Helical minibinder design against a Pontibacter PepSY-like protein

The binder covers a largely acidic face of the target's strands, along with a neighbouring hydrophobic helix. The target is the putative beta-lactamase-inhibitor-like PepSY-like domain-containing protein from Pontibacter, and the binder is a 63-residue minibinder that meets it with two helices. Every structure and every change in binding here is a prediction, not a measurement.

Target sequence: MKPTAIALLFLGSFLFACDNDDDVKPDDVPVAVKDTLVNTFPNAQNIEWDKKGEDYEADFDQDTVEYDALLNASGALLMHKYDIAEAALPEEVKASITQNYAGYRVDDAEVVDRAGALYYQVDLEKDNSEEKLVLSADGQAQTEIPYWE

Starting binder: SPSPAEIVARRIIFERRILKRFRKNLREADGDDERRRALQRMIADVKEFLRELKGILAALEAQ

The predicted pose of the binder on its target:
């Protein structure tokens, strides 16, 4: 494979996307919040912070896996999520998607830990239609739990 | 030296962060039709690129 095709795609994305004006600077994040993050995720790299209401959201990666964490201002970890391959979704979740969303592809899949309870978030796409779902491990849609973007 | 799969996986992370930022910017662009339309085009482009990258990663991992 010629290296020019990969380099051009990388450069195009980089030139297109360098806008960090809305990010919270690390110095503006409470020490307790930063301490909880690194104590809970000791291999976290490339940490970017954002404010969500009164809370703080960290976007980071560990060992080539993307994570998000939400912490309150006192440094309590409220929830976190990480990317998974579609194949790693529970079989009942895959079955629910196949049964209820025929012809959709899974563009994204994540595990969400909400205070010890696990949920699965999927972004489904078919032509110009997009569906974002939160499901429990048994494949039941959780319509009262908001999709965490 | 990172493997080809590791390089592609790291690029997927980068592009997903860009997509998240564009979606946030779109939600905040209420009332600005030209900005909203430009963001929608950028989002579509990043989503297509992500699908291609995920296909490449799956092929690399099958080897």
């Amino acid at each position: 494979m010629k290296p020019t095709a990969i380099a051009l795609l990388f450069l195009g994305s980089f030139l297109f996307a360098c806008d960090n004006d809305d990010d919270v600077k690390p110095d503006d994040v409470p020490v307790a919040v930063k301490d909880t993050l690194v104590n809970t995720f000791p291999n976290a790299q490339n940490i970017e912070w954002d404010k969500k209401g009164e809370d703080y959201e960290a976007d980071f990666d560990q060992d080539t896996v993307e994570y998000d964490a939400l912490l309150n201002a006192s440094g309590a970890l409220l929830m976190h999520k990480y990317d998974i391959a579609e194949a790693a979704l529970p079989e009942e979740v895959k079955a629910s998607i196949t049964q209820n969303y025929a012809g959709y592809r899974v563009d994204d899949a994540e595990v969400v830990d909400r205070a010890g309870a696990l949920y699965y978030q999927v972004d489904l796409e078919k032509d110009n239609s997009e569906e974002k779902l939160v499901l429990s491990a048994d494949g039941q849609a959780q319509t009262e739990i908001p999709y965490w973007e | 030296s990172p493997s080809p799969a590791e390089i592609v996986a790291r690029r997927i992370i980068f592009e997903r962060r860009i997509l998240k930022r564009f979606r946030k910017n779109l939600r905040e662009a209420d009332g600005d039709d030209e900005r909203r339309r430009a963001l929608q085009r950028m989002i579509a482009d990043v989503k297509e690129f992500l699908r291609e990258l995920k296909g490449i990663l799956a092929a690399l991992e099958a080897q």

Each candidate is built on the template, meaning the best design so far, and is compared with it. Target residues are always labelled as such; all other residues, and all swaps, belong to the binder.

1. For R17K with I18V, predicted binding to the target is steady. Lysine keeps the arginine's hydrogen bond to the target N46 backbone and its salt bridge to target D61, but drops those to target E48 and D59. Next door on helix 1, packing moves from target A17 to S13. Retaining the positive charge may be enough here. The starting design remains the template.

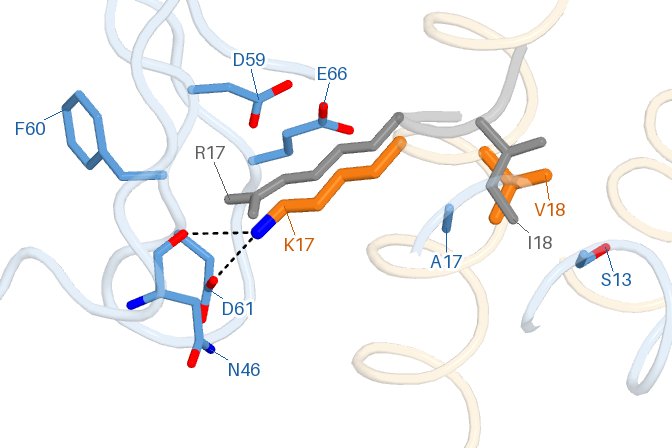
R17K and I18V near target S13, A17, N46, D59 and D61, with old side chains gray, new ones orange and target residues blue. Dashes in these pictures mark polar contacts in a single prediction; the description keeps to bonds found in a majority of the models.

2. As a result of F14W and R16Q, modelled affinity decreases. R16, on helix 1, pairs with an acidic cluster of target E66, D83, D108 and E110, whereas neutral glutamine offers only a hydrogen bond to target D83. Tryptophan merely grazes target F14, where phenylalanine rests firmly. Lost charge pairing is the likelier cause, although the swaps are not separated.

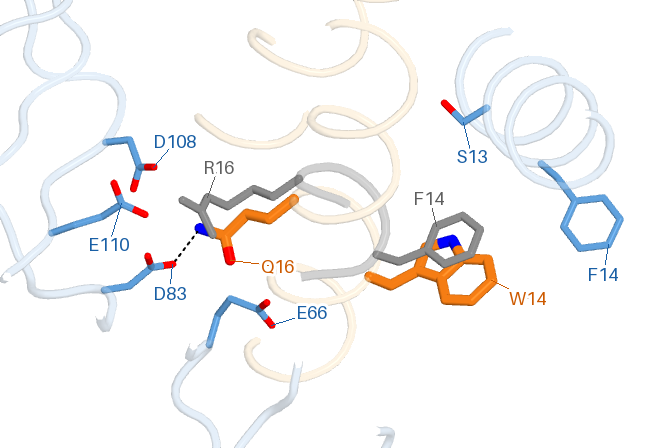
R16Q and F14W with target F14, E66, D83, D108 and E110.

3. The A9K, R17S, K54N variant is predicted to associate far less readily than the template. It has no reliable placement, so only the old contacts can be read. A9 just brushes target T64, but R17 bridges to target E48, D59 and D61, and K54 ties helix 2 to target D108 and the target D107 backbone. Removing a charged anchor from each helix plausibly explains the drop.

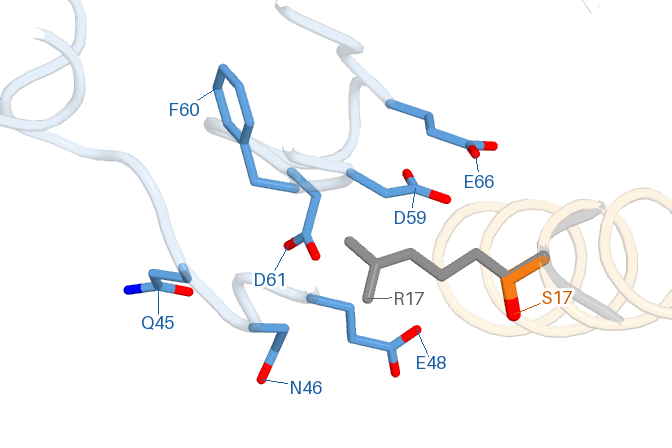
R17S, laid onto the template's pose, beside target N46, E48, D59 and D61.

4. For I18T with I56E, computed binding is higher. Threonine gives up the isoleucine's packing against target A17, and position 56 on helix 2 has no stable target contact in either form. I13, F14 and R17 also lose some packing. Both swaps make the binder more polar, but the contacts do not explain the gain. This candidate becomes the template.

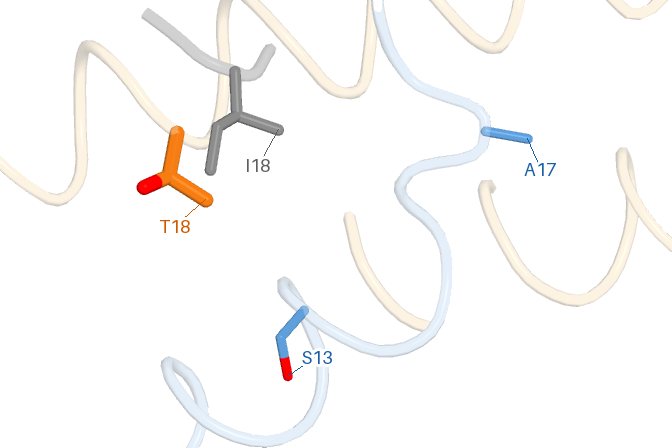
I18T beside target S13 and A17.

5. With F14L and K54L, predicted affinity decreases sharply, and the model cannot place the binder with confidence. F14 has no lasting target contact in this template, which points toward position 54. Leucine can supply neither the lysine's salt bridge to target D108 nor its hydrogen bond to the target D107 backbone.

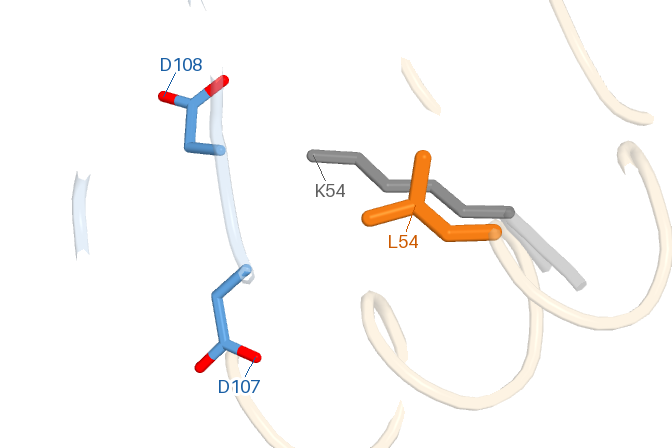
K54L beside target D107 and D108.

6. The R11E, K54R variant is expected to associate more readily than the template. Arginine loses the backbone hydrogen bond but spans target D83 and D108, a job suited to its broad, positively charged tip. On helix 1, E11 lies against target F10, where R11 only skims target I6 and L9. Elsewhere, R17 gains a bridge to target E66 and K20 loses one to target E57. Either swap may contribute, and both are carried forward.

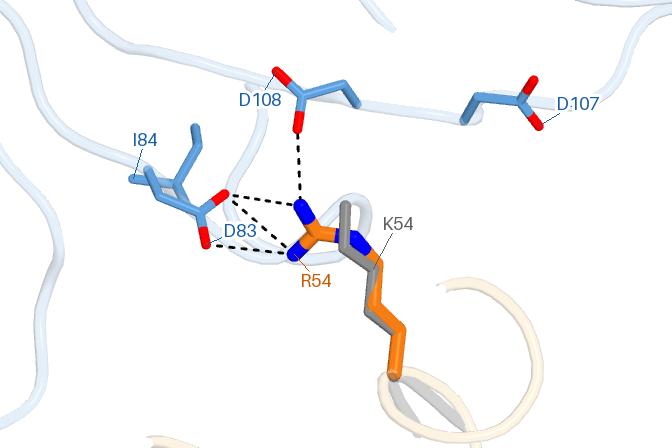
K54R with target D83, I84, D107 and D108.

7. For E15N with R37A, modelled binding is steady. Neither position, on helix 1 and helix 2 respectively, engages the target consistently before or after, so their charges seem dispensable. K24 picks up a salt bridge to target D22 while F22 leaves target F16. The template stays.

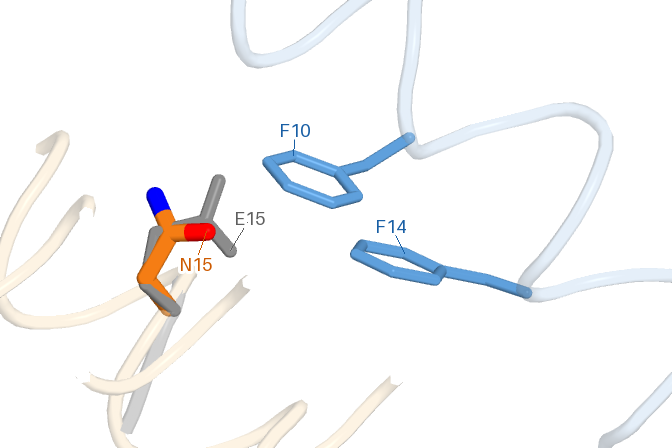
E15N near target F10 and F14.

8. With E15N and F49I, computed affinity holds. On helix 2, isoleucine settles against target L8 and L9, where F49 has no persistent contact in this template, and N15 lightly touches target L9 and S13. Extra contact with the hydrophobic helix brings no evident benefit, and neither swap is kept.

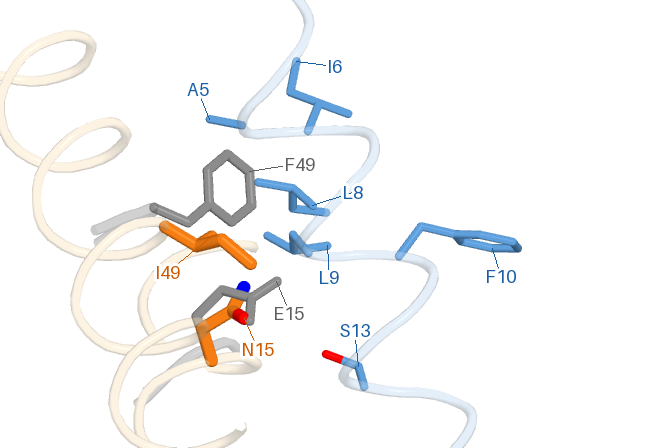
F49I and E15N along target I6, L8, L9, F10 and S13.

9. The K24M, R54E variant is predicted to associate far less readily than the template, and no dependable bound arrangement emerges. Methionine removes the helix 1 charge that pairs with target D50. Glutamate puts a negative charge where R54 pairs with target D83 and D108. Repulsion there is a reasonable inference, though the loss of K24 may add to it.

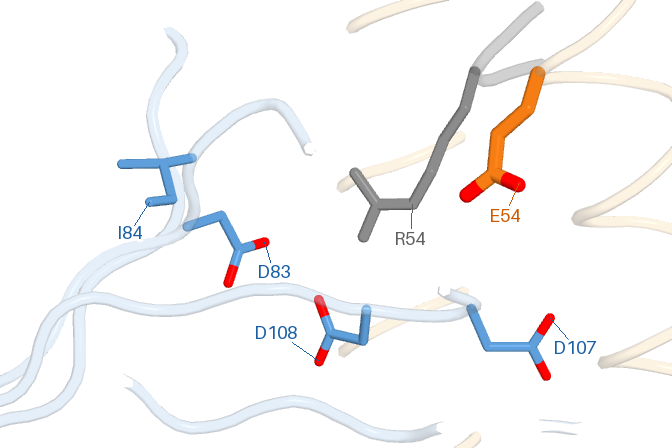
R54E with target D83, I84, D107 and D108.

10. For F22L, R35A and R51Y together, predicted binding is higher. R51 on helix 2 lies against target R105, a positive residue on this mostly acidic face; tyrosine keeps that packing without the like charge. Neighbouring E48 gains a salt bridge to target R105, though it also nears target E125. Position 22 shifts its packing from target F16 to A17, and position 35 has no stable contact. Relief of repulsion is plausible but not isolated. All three swaps enter the template.

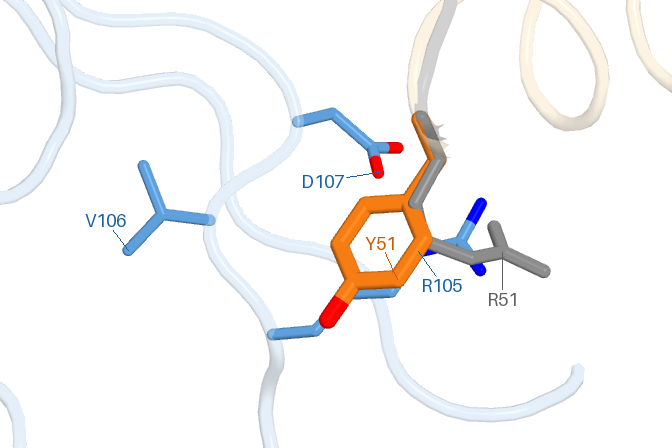
R51Y beside target R105, V106 and D107.

11. As a result of R17Y and D45S, modelled affinity decreases. Tyrosine still leans on target E48, but loses the salt bridges to target E48, D59 and E66 and the hydrogen bonds to the target N46 and D59 backbone. Position 45 on helix 2 gives up only a glancing touch on target L9. Aromatic packing appears a poor substitute for charge at position 17.

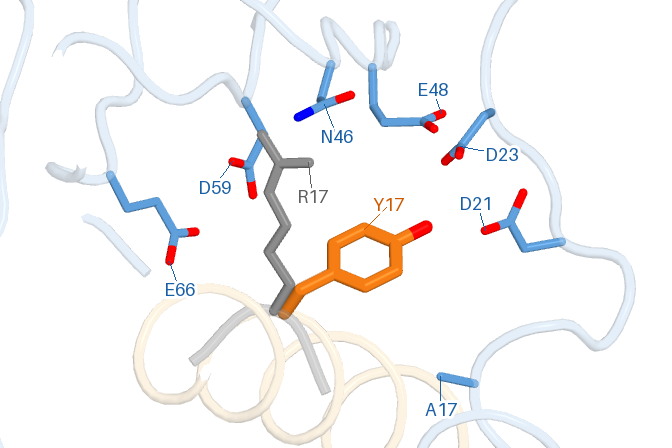
R17Y among target N46, E48, D59 and E66.

12. The R17A, E56D variant is expected to associate less readily than the template. Alanine is too short to reach any of the arginine's partners, and the binder shifts on the target. Position 56 stays acidic and makes no lasting contact, so the loss probably comes from position 17.

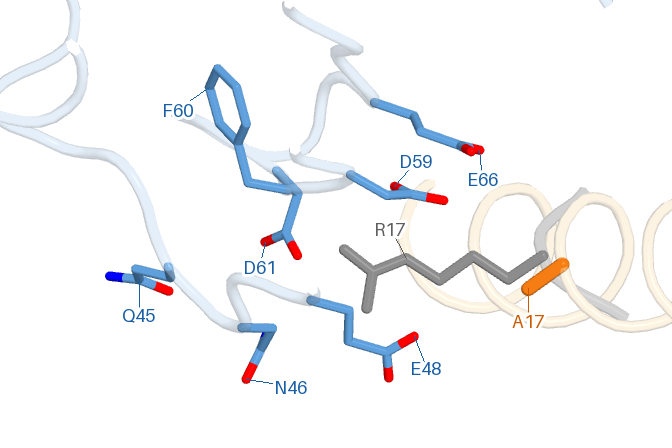
R17A with target N46, E48, D59, D61 and E66.

13. For R16N, T18D and Y51F, computed binding is much lower, with no trustworthy placement of the binder. Asparagine removes the charge facing the acidic cluster around target D83. Aspartate adds a negative charge where T18 skims target S13, and phenylalanine removes the hydroxyl from the ring that lies on target R105. Candidate 2 makes position 16 the leading suspect, without clearing the others.

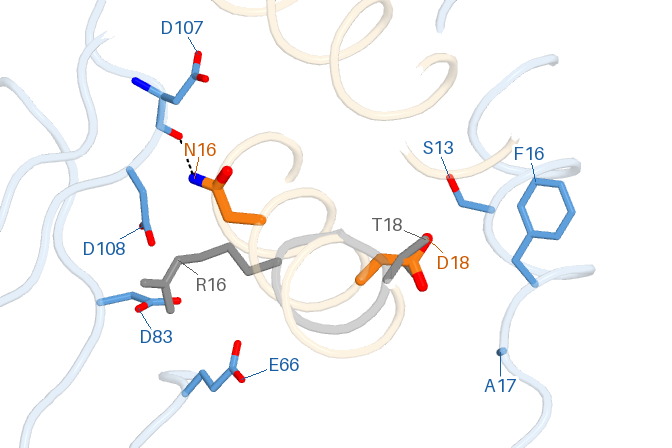
R16N and T18D with target S13, A17, E66, D83 and D108.

14. With R17N, V46W and R54G, predicted affinity decreases steeply, and the bound geometry is uncertain. As in candidate 3, each helix loses a positive side chain that pairs with target acids. Glycine may also loosen helix 2, while tryptophan adds bulk where V46 only just reaches target L9. Their separate shares are unknown.

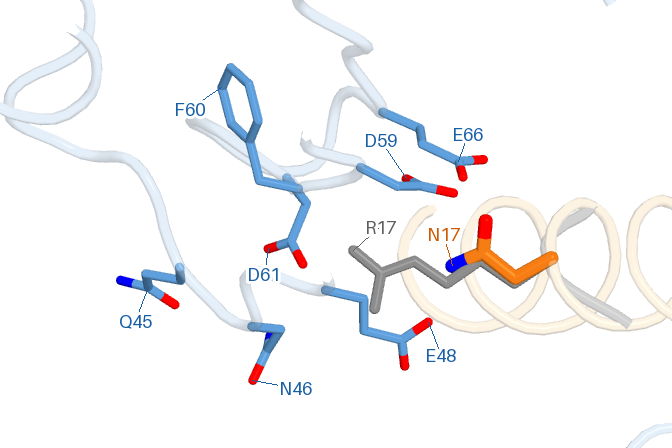
R17N, laid onto the template's pose, near target N46, E48, D59 and E66.

15. The R16D, E48D variant is modelled to associate far less readily than the template. D16 loses the arginine's packing and salt bridges and sits close to the like charge of target D83. On helix 2, D48 preserves the bridge to target R105. Charge reversal at position 16 is therefore the probable cause, consistent with the milder loss for the glutamine candidate.

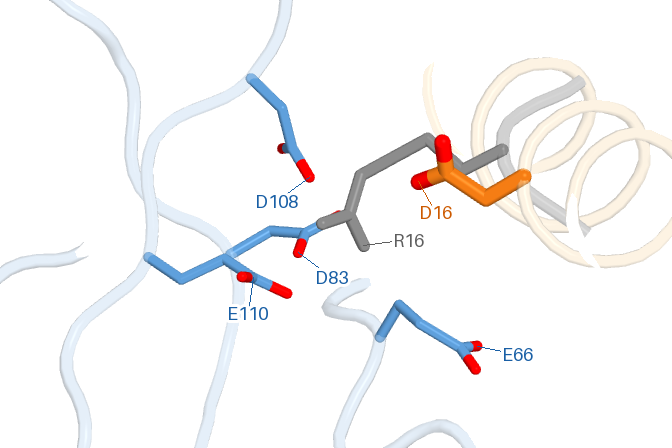
R16D facing target E66, D83, D108 and E110.

16. For A9S with R21Y, predicted binding is steady. Position 9 remains at the fringe of target T64. Further along helix 1, tyrosine trades the arginine's contact with target A17 and bridge to target E48 for packing on target F16, and the binder shifts. This arginine seems replaceable, perhaps because it borders the hydrophobic helix. The template is unchanged.

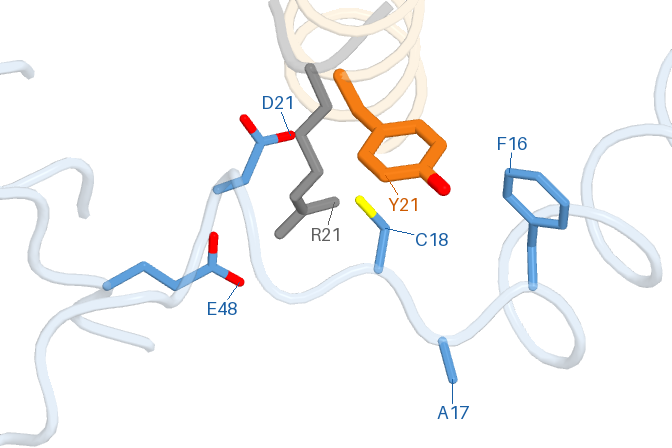
R21Y near target F16, A17 and E48.

17. With M42G and F49I, expected affinity holds. Helix 2 loses the packing of M42 on target F16 and of F49 on target I6, while R21 gains a hydrogen bond to target N20. Together with candidate 8, this suggests that these hydrophobic contacts contribute little. Neither swap is retained.

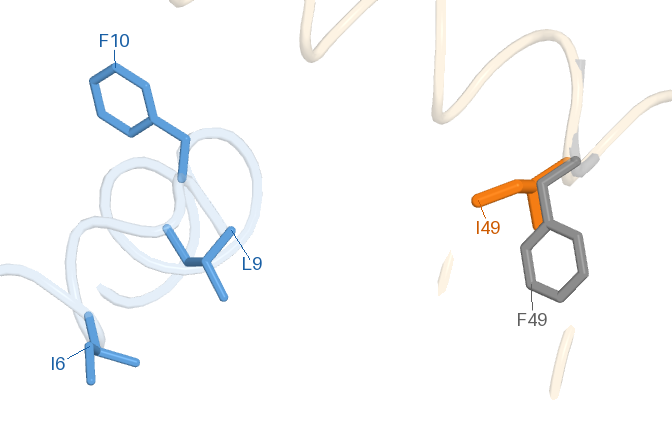
F49I near target I6, L9 and F10.

18. The E15R, R17A variant is predicted to associate far less readily than the template. Alanine again forfeits all the contacts of R17. The new R15 rests on target F10 and forms no salt bridge, so a nearby positive charge apparently cannot stand in for one facing the acids. The contacts do not show why the loss exceeds that of candidate 12.

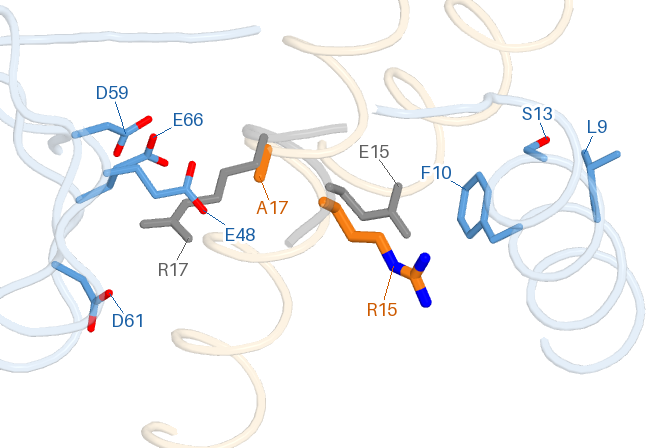
R17A and E15R with target F10, E48, D59 and E66.

19. For E6Q with E15S, computed binding is steady. These helix 1 glutamates make only faint contact with target T64 and L9 respectively, and their replacements make none that lasts. The binder shifts and F49 meets target L8. Both positions look peripheral, and the template stays.

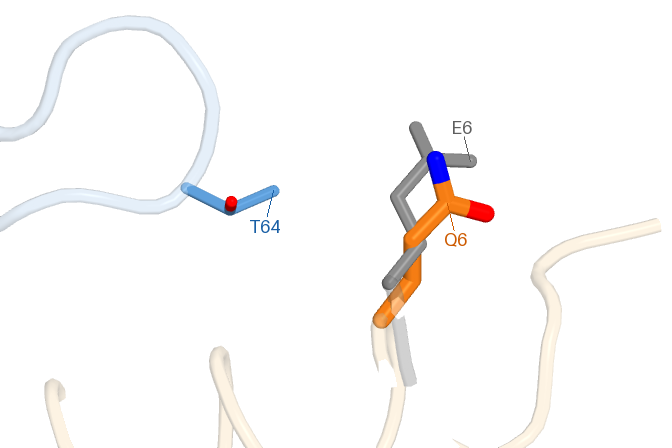
E6Q near target T64.

The best design overall is candidate 10, which carries R11E, I18T, F22L, R35A, R51Y, K54R and I56E. It is predicted to bind far better than the starting design, and its interface is modelled with confidence.

Final binder: SPSPAEIVAREIIFERRTLKRLRKNLREADGDDEARRALQRMIADVKEFLYELRGELAALEAQ

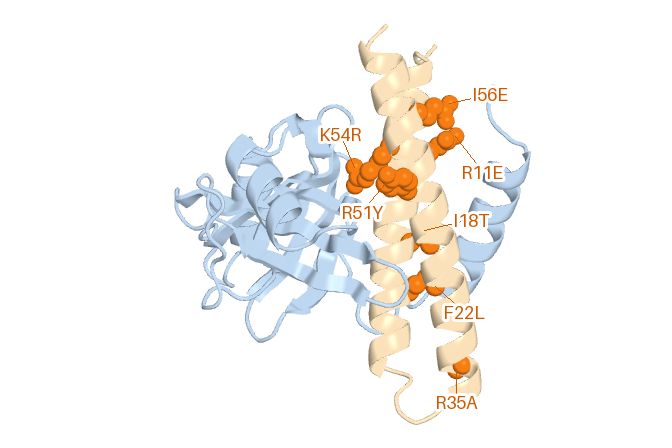
The whole final complex, with the target pale blue, the binder pale orange and side chains that differ from the start as orange spheres.

The predictions favor positive side chains placed directly against the target's acidic strands, above all at binder positions 16, 17 and 54. Position 16 suits arginine, which reaches target E66, D83, D108 and E110. Position 17 suits arginine against target E48, D59 and E66 and the nearby backbone, with lysine tolerated in the one candidate that has it. Position 54 takes lysine or arginine beside target D108, and arginine also reaches target D83. Every candidate that neutralizes or reverses one of these charges is predicted to bind worse, though always alongside other swaps.

Around these anchors, I13 packs against the strands and K20, R23 and K47 add salt bridges, none of them tested by a swap. Opposite target R105, the favored design has an uncharged aromatic ring at position 51 and an acid at position 48. Positions 6, 21, 37, 42 and 49 tolerate the replacements tried, and added contact with the hydrophobic helix gives no consistent predicted gain. The predictions argue against neutral or acidic residues at the anchors, against moving an anchor's charge to a nearby position and, more tentatively, against a positive charge facing target R105.